# A helical minibinder against a ChrB N-terminal domain-containing protein

The target is a ChrB N-terminal domain-containing protein from Bacillales, and the sequence used may be a single domain of it. All structures and outcomes described here are computed, and none has been measured in an experiment.

Target sequence: MNWILFVYKIPPKPTKYRAAVWREMKKIGALYLQDGVCLVPDFDDVQLYISALGEKIVSFGGHEYSFHSKAFSEEQNKDLIRQFDEAREKEYEELIPWIQSIMQYFEEEEAWEYSESQIQKIKEEFRKMQRQFQIVSSRDYFETAMGKKLQLMIDQCRKQMNQHF

Starting binder sequence: GKEEKREELEELEKQLKKQIKAARKFIEKLKKRVEELKEELKENSDDSDDDDKRKLQRKIAQAKFWIDLLKDDEEEAEEELEEVEEELEKL

Backbone model:
Amino acid sequence: MNWILFVYKIPPKPTKYRAAVWREMKKIGALYLQDGVCLVPDFDDVQLYISALGEKIVSFGGHEYSFHSKAFSEEQNKDLIRQFDEAREKEYEELIPWIQSIMQYFEEEEAWEYSESQIQKIKEEFRKMQRQFQIVSSRDYFETAMGKKLQLMIDQCRKQMNQHF
Amino acid sequence: GKEEKREELEELEKQLKKQIKAARKFIEKLKKRVEELKEELKENSDDSDDDDKRKLQRKIAQAKFWIDLLKDDEEEAEEELEEVEEELEKL
Repeated sequence: MNWILFVYKIPPKPTKYRAAVWREMKKIGALYLQDGVCLVPDFDDVQLYISALGEKIVSFGGHEYSFHSKAFSEEQNKDLIRQFDEAREKEYEELIPWIQSIMQYFEEEEAWEYSESQIQKIKEEFRKMQRQFQIVSSRDYFETAMGKKLQLMIDQCRKQMNQHF
Repeated sequence: GKEEKREELEELEKQLKKQIKAARKFIEKLKKRVEELKEELKENSDDSDDDDKRKLQRKIAQAKFWIDLLKDDEEEAEEELEEVEEELEKL
């Protein structure tokens, strides 16, 4: 398996540029080896986004290098994959209570008494939860079993919501 | 003074224009990639494994999410650029 090794440096001022790059690397699920040194899987679509981020860094006066790379051993490769999966699993675990809380609206006796305003709040809560799941799923590069399980739970919740509202 | 501030604003203007151009460039590349993936999904719909179809659908969703991120970047840079250009006109 191939990795992109992304090495970059941001001008010290303004400090907002460093924070912005760090947040974007976190959003794509990059693994920081140290400040300014990251790994992501070397997939074609990841390459496109990494190129966009590289040009953004250059546009505010920084510089970057990207390398196609391989871990020296299969053991190292498996460890890197495990670190990516563990990060996704922690993020998915935070979503489970949220999904369950939305599903409970359809199991409660008061479901027959929800006002139109309450129904719209429940629908909006579902959309927010689904967006958070999509964000985590977009960086679930190795397709964790937990990600597949949560997709099924969300599909079931959507069906119940469409039947009742 | 005013001349130093003008030079700082002009450099920031130049950086923001580069940021907008880069975001637009990669938004278009990703949109093209989304269309390619949709065509691949259509061509494989009759004979493909369910796992192959889900993999293509994930790639499409991922690319759309990255397009959204780049659109946010473009919009923020355009707003900042407008402010910088207004400041330059005051000088």

The site is mostly helical. One target helix presents Asp45, Leu48, Tyr49, Ala52, Glu55 and Lys56, and nearby lie Ser138 and a loop carrying Tyr141 and Glu143. The 91-residue binder meets this surface with two helices. Each round makes one replacement in the best design so far and is compared with that design.

## Around the target's Leu48 and Tyr49

Round 1 puts phenylalanine in place of Leu70, on the binder's second helix, and is disfavored by the calculation. The leucine rests against the target's Tyr49 and Ala52. The variant cannot be placed on the target with confidence, so its contacts are unknown. The ring may be too large for this space, and leucine stays.

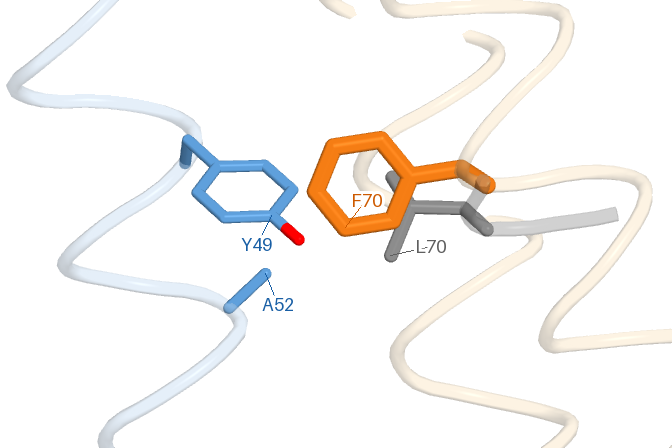
Phenylalanine in place of binder Leu70, near target Tyr49 and Ala52, with the old side chain gray, the new one orange and target residues blue. Here and below, any dashes link polar atoms that lie close in one sampled model; only those that persist from model to model count as bonds in the text.

In round 2, phenylalanine in place of Leu30, on the first helix, brings a large predicted gain. Leucine touches only the target's Leu48, whereas the ring reaches Tyr49 as well, and the binder's Phe26 also comes into contact with Leu48. The broader side chain probably covers this hydrophobic patch more completely. Phe30 is carried forward.

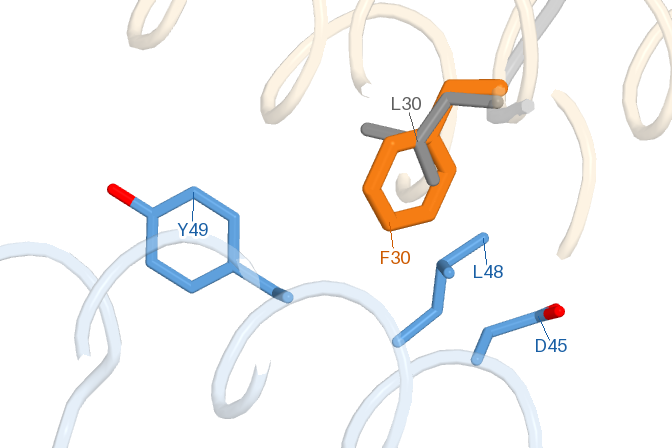
Phenylalanine in place of binder Leu30, with target Asp45, Leu48 and Tyr49.

Round 3 tries tryptophan in place of the neighboring Lys29, and predicted affinity decreases sharply. Both side chains lie against the target's Leu48, so the indole finds no new partner. Elsewhere, binder Gln15 leaves target Phe60, and binder Arg58 loses its hydrogen bond to the backbone of target Asp140. These distant losses suggest that the bulky ring shifts how the binder sits. Lys29 remains.

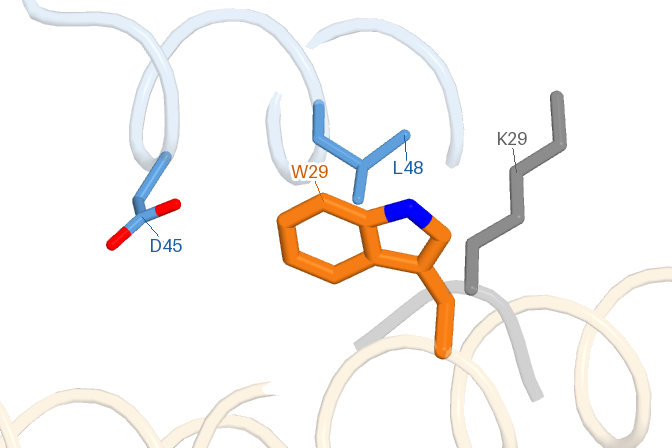
Tryptophan in place of binder Lys29, with target Asp45 and Leu48.

## Around the target's Glu55 and Lys56

Phenylalanine in place of Asp73, on the second helix, is predicted to impair binding severely in round 4. The aspartate forms a salt bridge with the target's Lys56, although it also sits near the like-charged Glu24. The ring gives up that bridge and touches target Glu24, Tyr49, Ala52, Leu53 and Lys56.

The rest of the interface rearranges too. Binder Gln19 gains a hydrogen bond to target Ser59, Phe30 reaches target Asp45, and binder Glu76 comes close to Glu24. Meanwhile, the binder's Lys25 and Phe26 lose contact with target Glu55, and its Gln15 with Phe60. The broken salt bridges and disturbed first helix probably outweigh the added nonpolar contact, and Asp73 is retained.

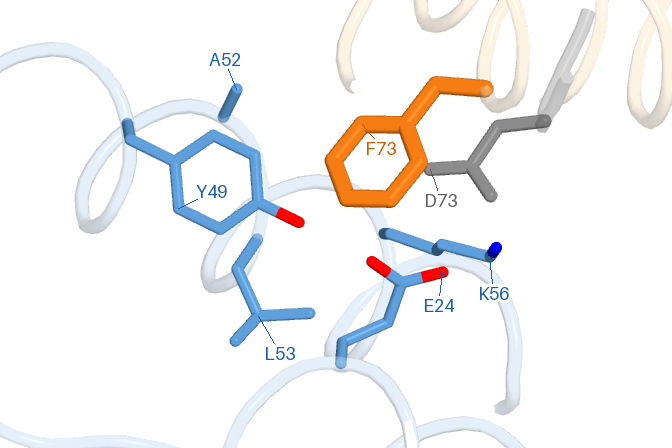
Phenylalanine in place of binder Asp73, with target Glu24, Tyr49, Ala52, Leu53 and Lys56.

With isoleucine in place of Ala22, on the first helix, predicted affinity increases in round 5. Alanine only grazes the target's Glu55, while isoleucine settles against it. Glutamate has nonpolar carbons below its charged tip, and the larger side chain plausibly fills a gap beside them. Ile22 joins the best design so far.

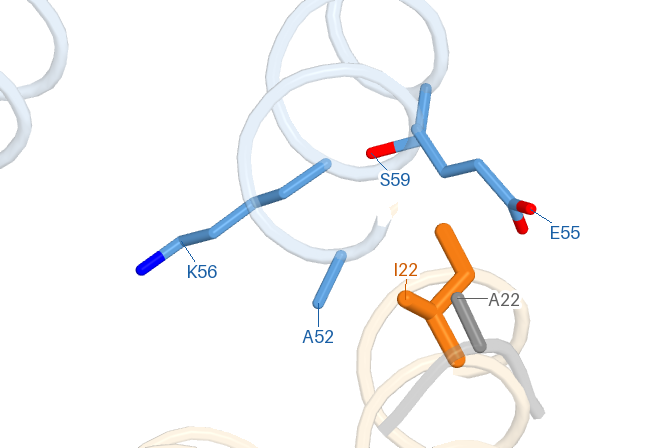
Isoleucine in place of binder Ala22, with target Ala52, Glu55, Lys56 and Ser59.

Round 6 places tyrosine in place of Phe26, a turn further along, and the prediction is essentially unchanged. Either ring lies across the target's Leu48, Ser51, Ala52 and Glu55. The hydroxyl adds a hydrogen bond to Glu55, while one between binder Gln19 and target Tyr17 disappears. The shared ring seems to be what matters, and Phe26 stays.

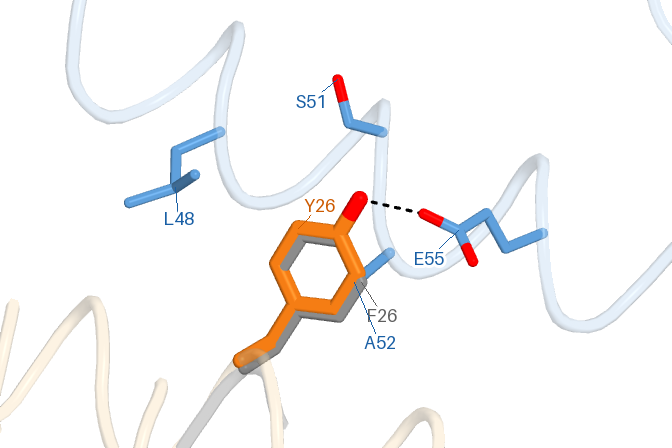
Tyrosine in place of binder Phe26, with target Leu48, Ser51, Ala52 and Glu55.

## The binder's N-terminus

Leucine in place of Lys2, in round 7, is predicted to be harmless but no help. Neither side chain makes a lasting contact with the target, which likely explains why swapping a charge for a hydrophobic group matters so little. The replacement is not kept.

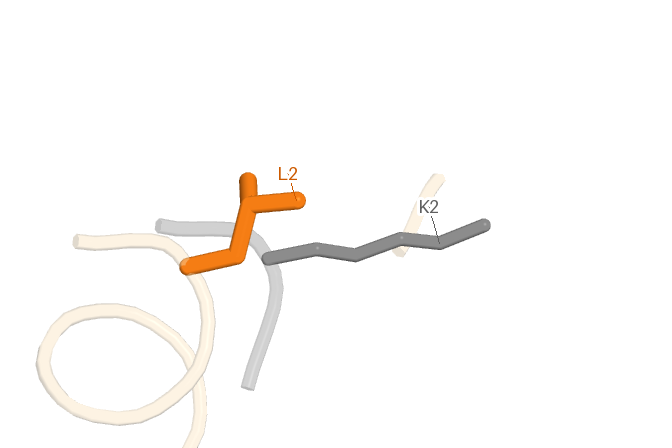
Leucine in place of binder Lys2, with no target residue close enough to be drawn.

## Around the target's Glu143 and Asp45

In round 8, histidine in place of Arg54, on the second helix, gives neither a predicted gain nor a loss. Arginine's salt bridge with the target's Glu143 becomes a hydrogen bond to the same residue. Either polar partner appears to serve here, and Arg54 remains.

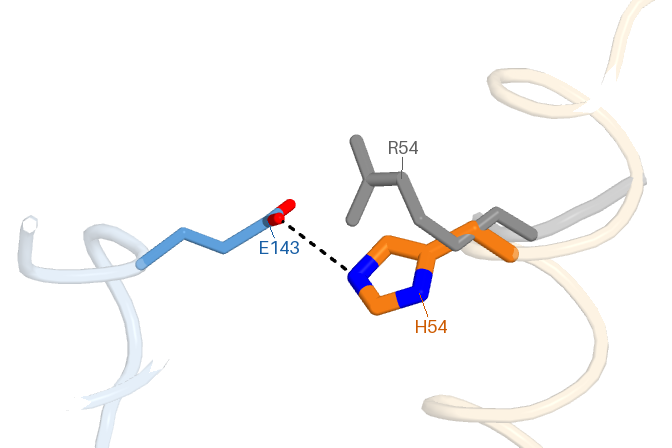
Histidine in place of binder Arg54, with target Glu143.

Round 9 introduces arginine in place of Gln62, on the same helix, and is predicted to improve binding. Glutamine touches the target's Ser138 and hydrogen-bonds to its backbone. Arginine gives up that bond but stays against Ser138, reaches Tyr141 and forms a salt bridge with Asp45.

Its neighbors adjust. Binder Phe30 now touches Asp45, and binder Trp66 hydrogen-bonds to Asp45 and meets target Ile28. In exchange, binder Arg33 loses its own bridge to Asp45, and Phe65 moves off target Ile135. Since one bridge replaces another, the benefit may come from the closer fit around Asp45 as a whole. Arg62 is carried forward.

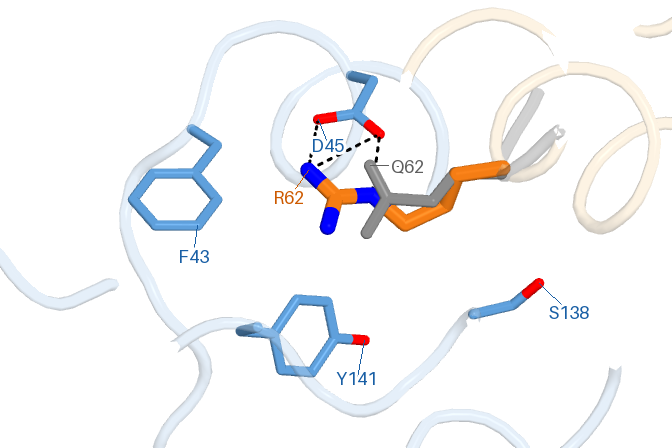
Arginine in place of binder Gln62, with target Phe43, Asp45, Ser138 and Tyr141.

## Along the binder's first helix

Aspartate in place of Gln15 leaves predicted affinity about where it is in round 10. Both side chains touch the target's Phe60, and the added charge finds no partner. This edge of the site seems tolerant of either polar residue, and Gln15 stays.

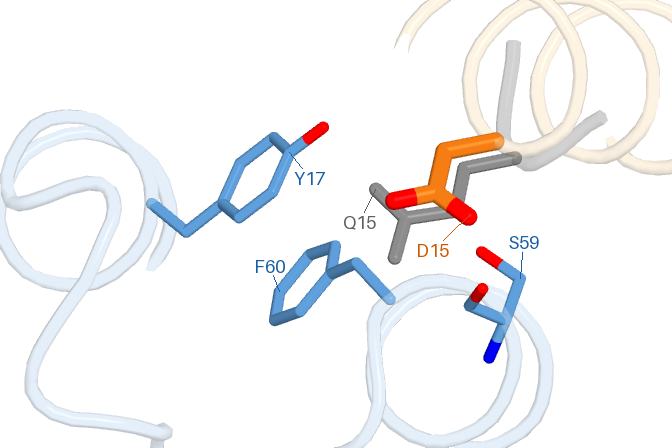
Aspartate in place of binder Gln15, with target Tyr17, Ser59 and Phe60.

Round 11 returns to tyrosine in place of Phe26, now with Arg62 present, and the calculation shows no real preference. The ring keeps its contacts with the target's Leu48, Ser51, Ala52 and Glu55, and again adds a hydrogen bond to Glu55. Nothing is lost elsewhere this time, so the bond itself appears to be worth little, perhaps because water serves the glutamate equally well. Phe26 is retained.

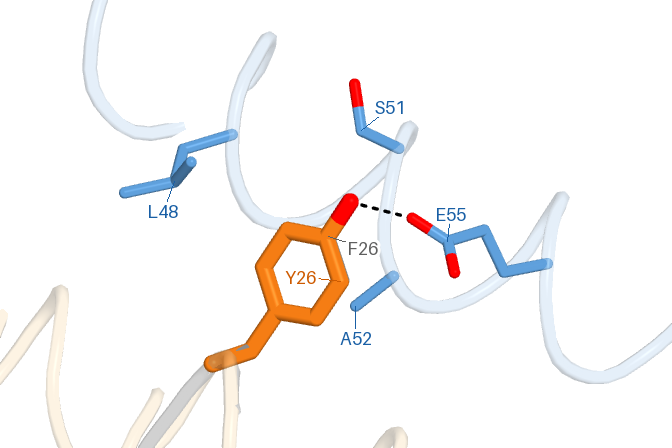
Tyrosine in place of binder Phe26, shown with target Leu48, Ser51, Ala52 and Glu55.

## Between the target's Ile28 and Ser138

For round 12, tyrosine in place of Phe65, on the second helix, is predicted to be neutral. Phenylalanine touches the target's Ser138. Tyrosine keeps that contact, reaches Ile135, and hydrogen-bonds to Arg139 and the backbone of Lys27, while binder Trp66 loses touch with target Val46. The contacts alone do not explain why these additions bring no benefit. Phe65 stays.

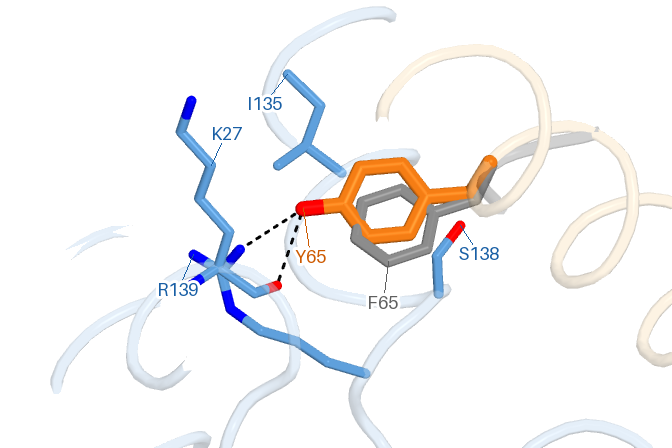
Tyrosine in place of binder Phe65, with target Lys27, Ile135, Ser138 and Arg139.

Phenylalanine in place of Trp66 makes little difference to predicted binding in round 13. The smaller ring still meets the target's Ile28, Asp45, Val46 and Tyr49, but loses Tyr141 and the hydrogen bond to Asp45. Binder Arg62 lies more closely against Asp45, which may compensate. Either aromatic seems to fill the pocket adequately, and Trp66 is kept.

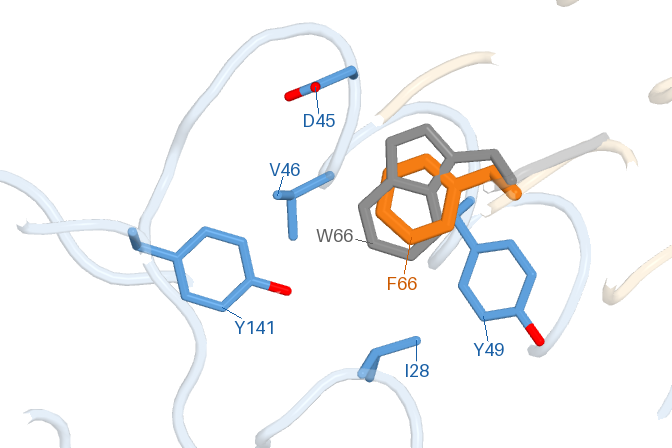
Phenylalanine in place of binder Trp66, with target Ile28, Asp45, Val46, Tyr49 and Tyr141.

## Beside the target's Leu48 and Gln134

Round 14 tests leucine in place of Lys29, which is predicted to be harmless, with no gain. Like lysine, it leans on the target's Leu48. The charge thus looks dispensable, suggesting that tryptophan's predicted loss at this position comes from its size or shape. Lys29 remains.

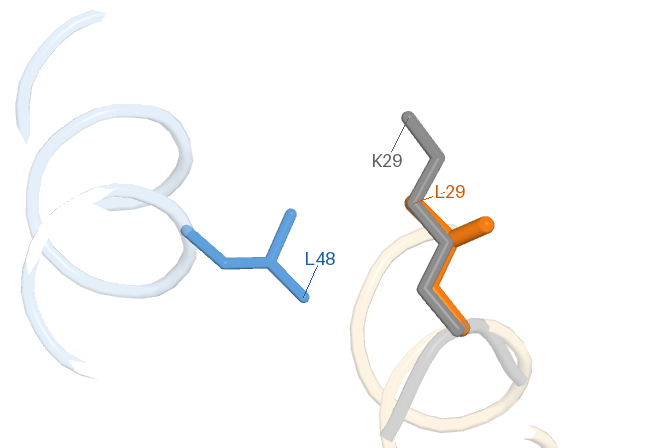
Leucine in place of binder Lys29, with target Leu48.

In round 15, glutamine in place of Ala61, on the second helix, leaves predicted affinity level. Alanine only brushes the target's Gln134 and Ser138. Glutamine hydrogen-bonds to Ser138 and the backbone of Gln134, and binder Arg58 gains a bond to the backbone of target Ser137. These bonds may only repay the cost of displacing water and fixing a flexible side chain. Ala61 stays.

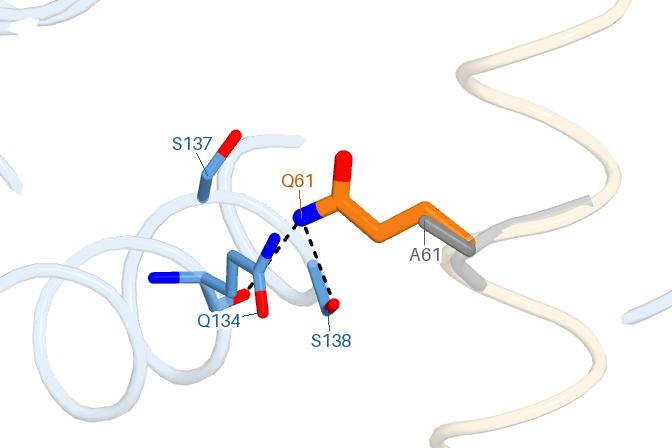
Glutamine in place of binder Ala61, with target Gln134, Ser137 and Ser138.

## The resulting interface

The best design overall is the one from round 9, carrying Ile22, Phe30 and Arg62. It shows a large predicted gain over the start, and its interface is modelled with confidence.

Final binder sequence: GKEEKREELEELEKQLKKQIKIARKFIEKFKKRVEELKEELKENSDDSDDDDKRKLQRKIARAKFWIDLLKDDEEEAEEELEEVEEELEKL

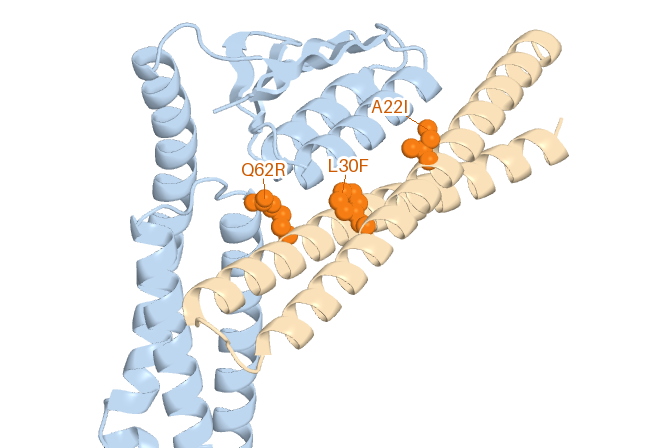
The whole final complex, with the target pale blue, the binder pale orange and the side chains that differ from the start as orange spheres.

## What this target wants from a binder

The predictions favor a fitted nonpolar surface along the target helix from Asp45 to Glu55. On the binder, that means phenylalanine at position 30 over target Leu48 and Tyr49, isoleucine at 22 against Glu55, and leucine at 70 beside Tyr49. Positions 26 and 66 make broad contacts with aromatic rings, and accept phenylalanine or tyrosine at 26 and tryptophan or phenylalanine at 66.

Around this core, the predictions favor complementary charges: binder Arg62 against target Asp45, and binder Asp73 against target Lys56. Binder Lys25, Arg58 and Glu80 also pair with target Glu55, Glu143 and Lys16, respectively, although no round tests them.

The calculation disfavors tryptophan at binder position 29 and phenylalanine at 70 or 73, so a larger ring is best reserved for places with room for it. Extra hydrogen bonds from positions 26, 61 and 65 bring no predicted gain, and positions 2, 15 and 54 tolerate the replacements tried.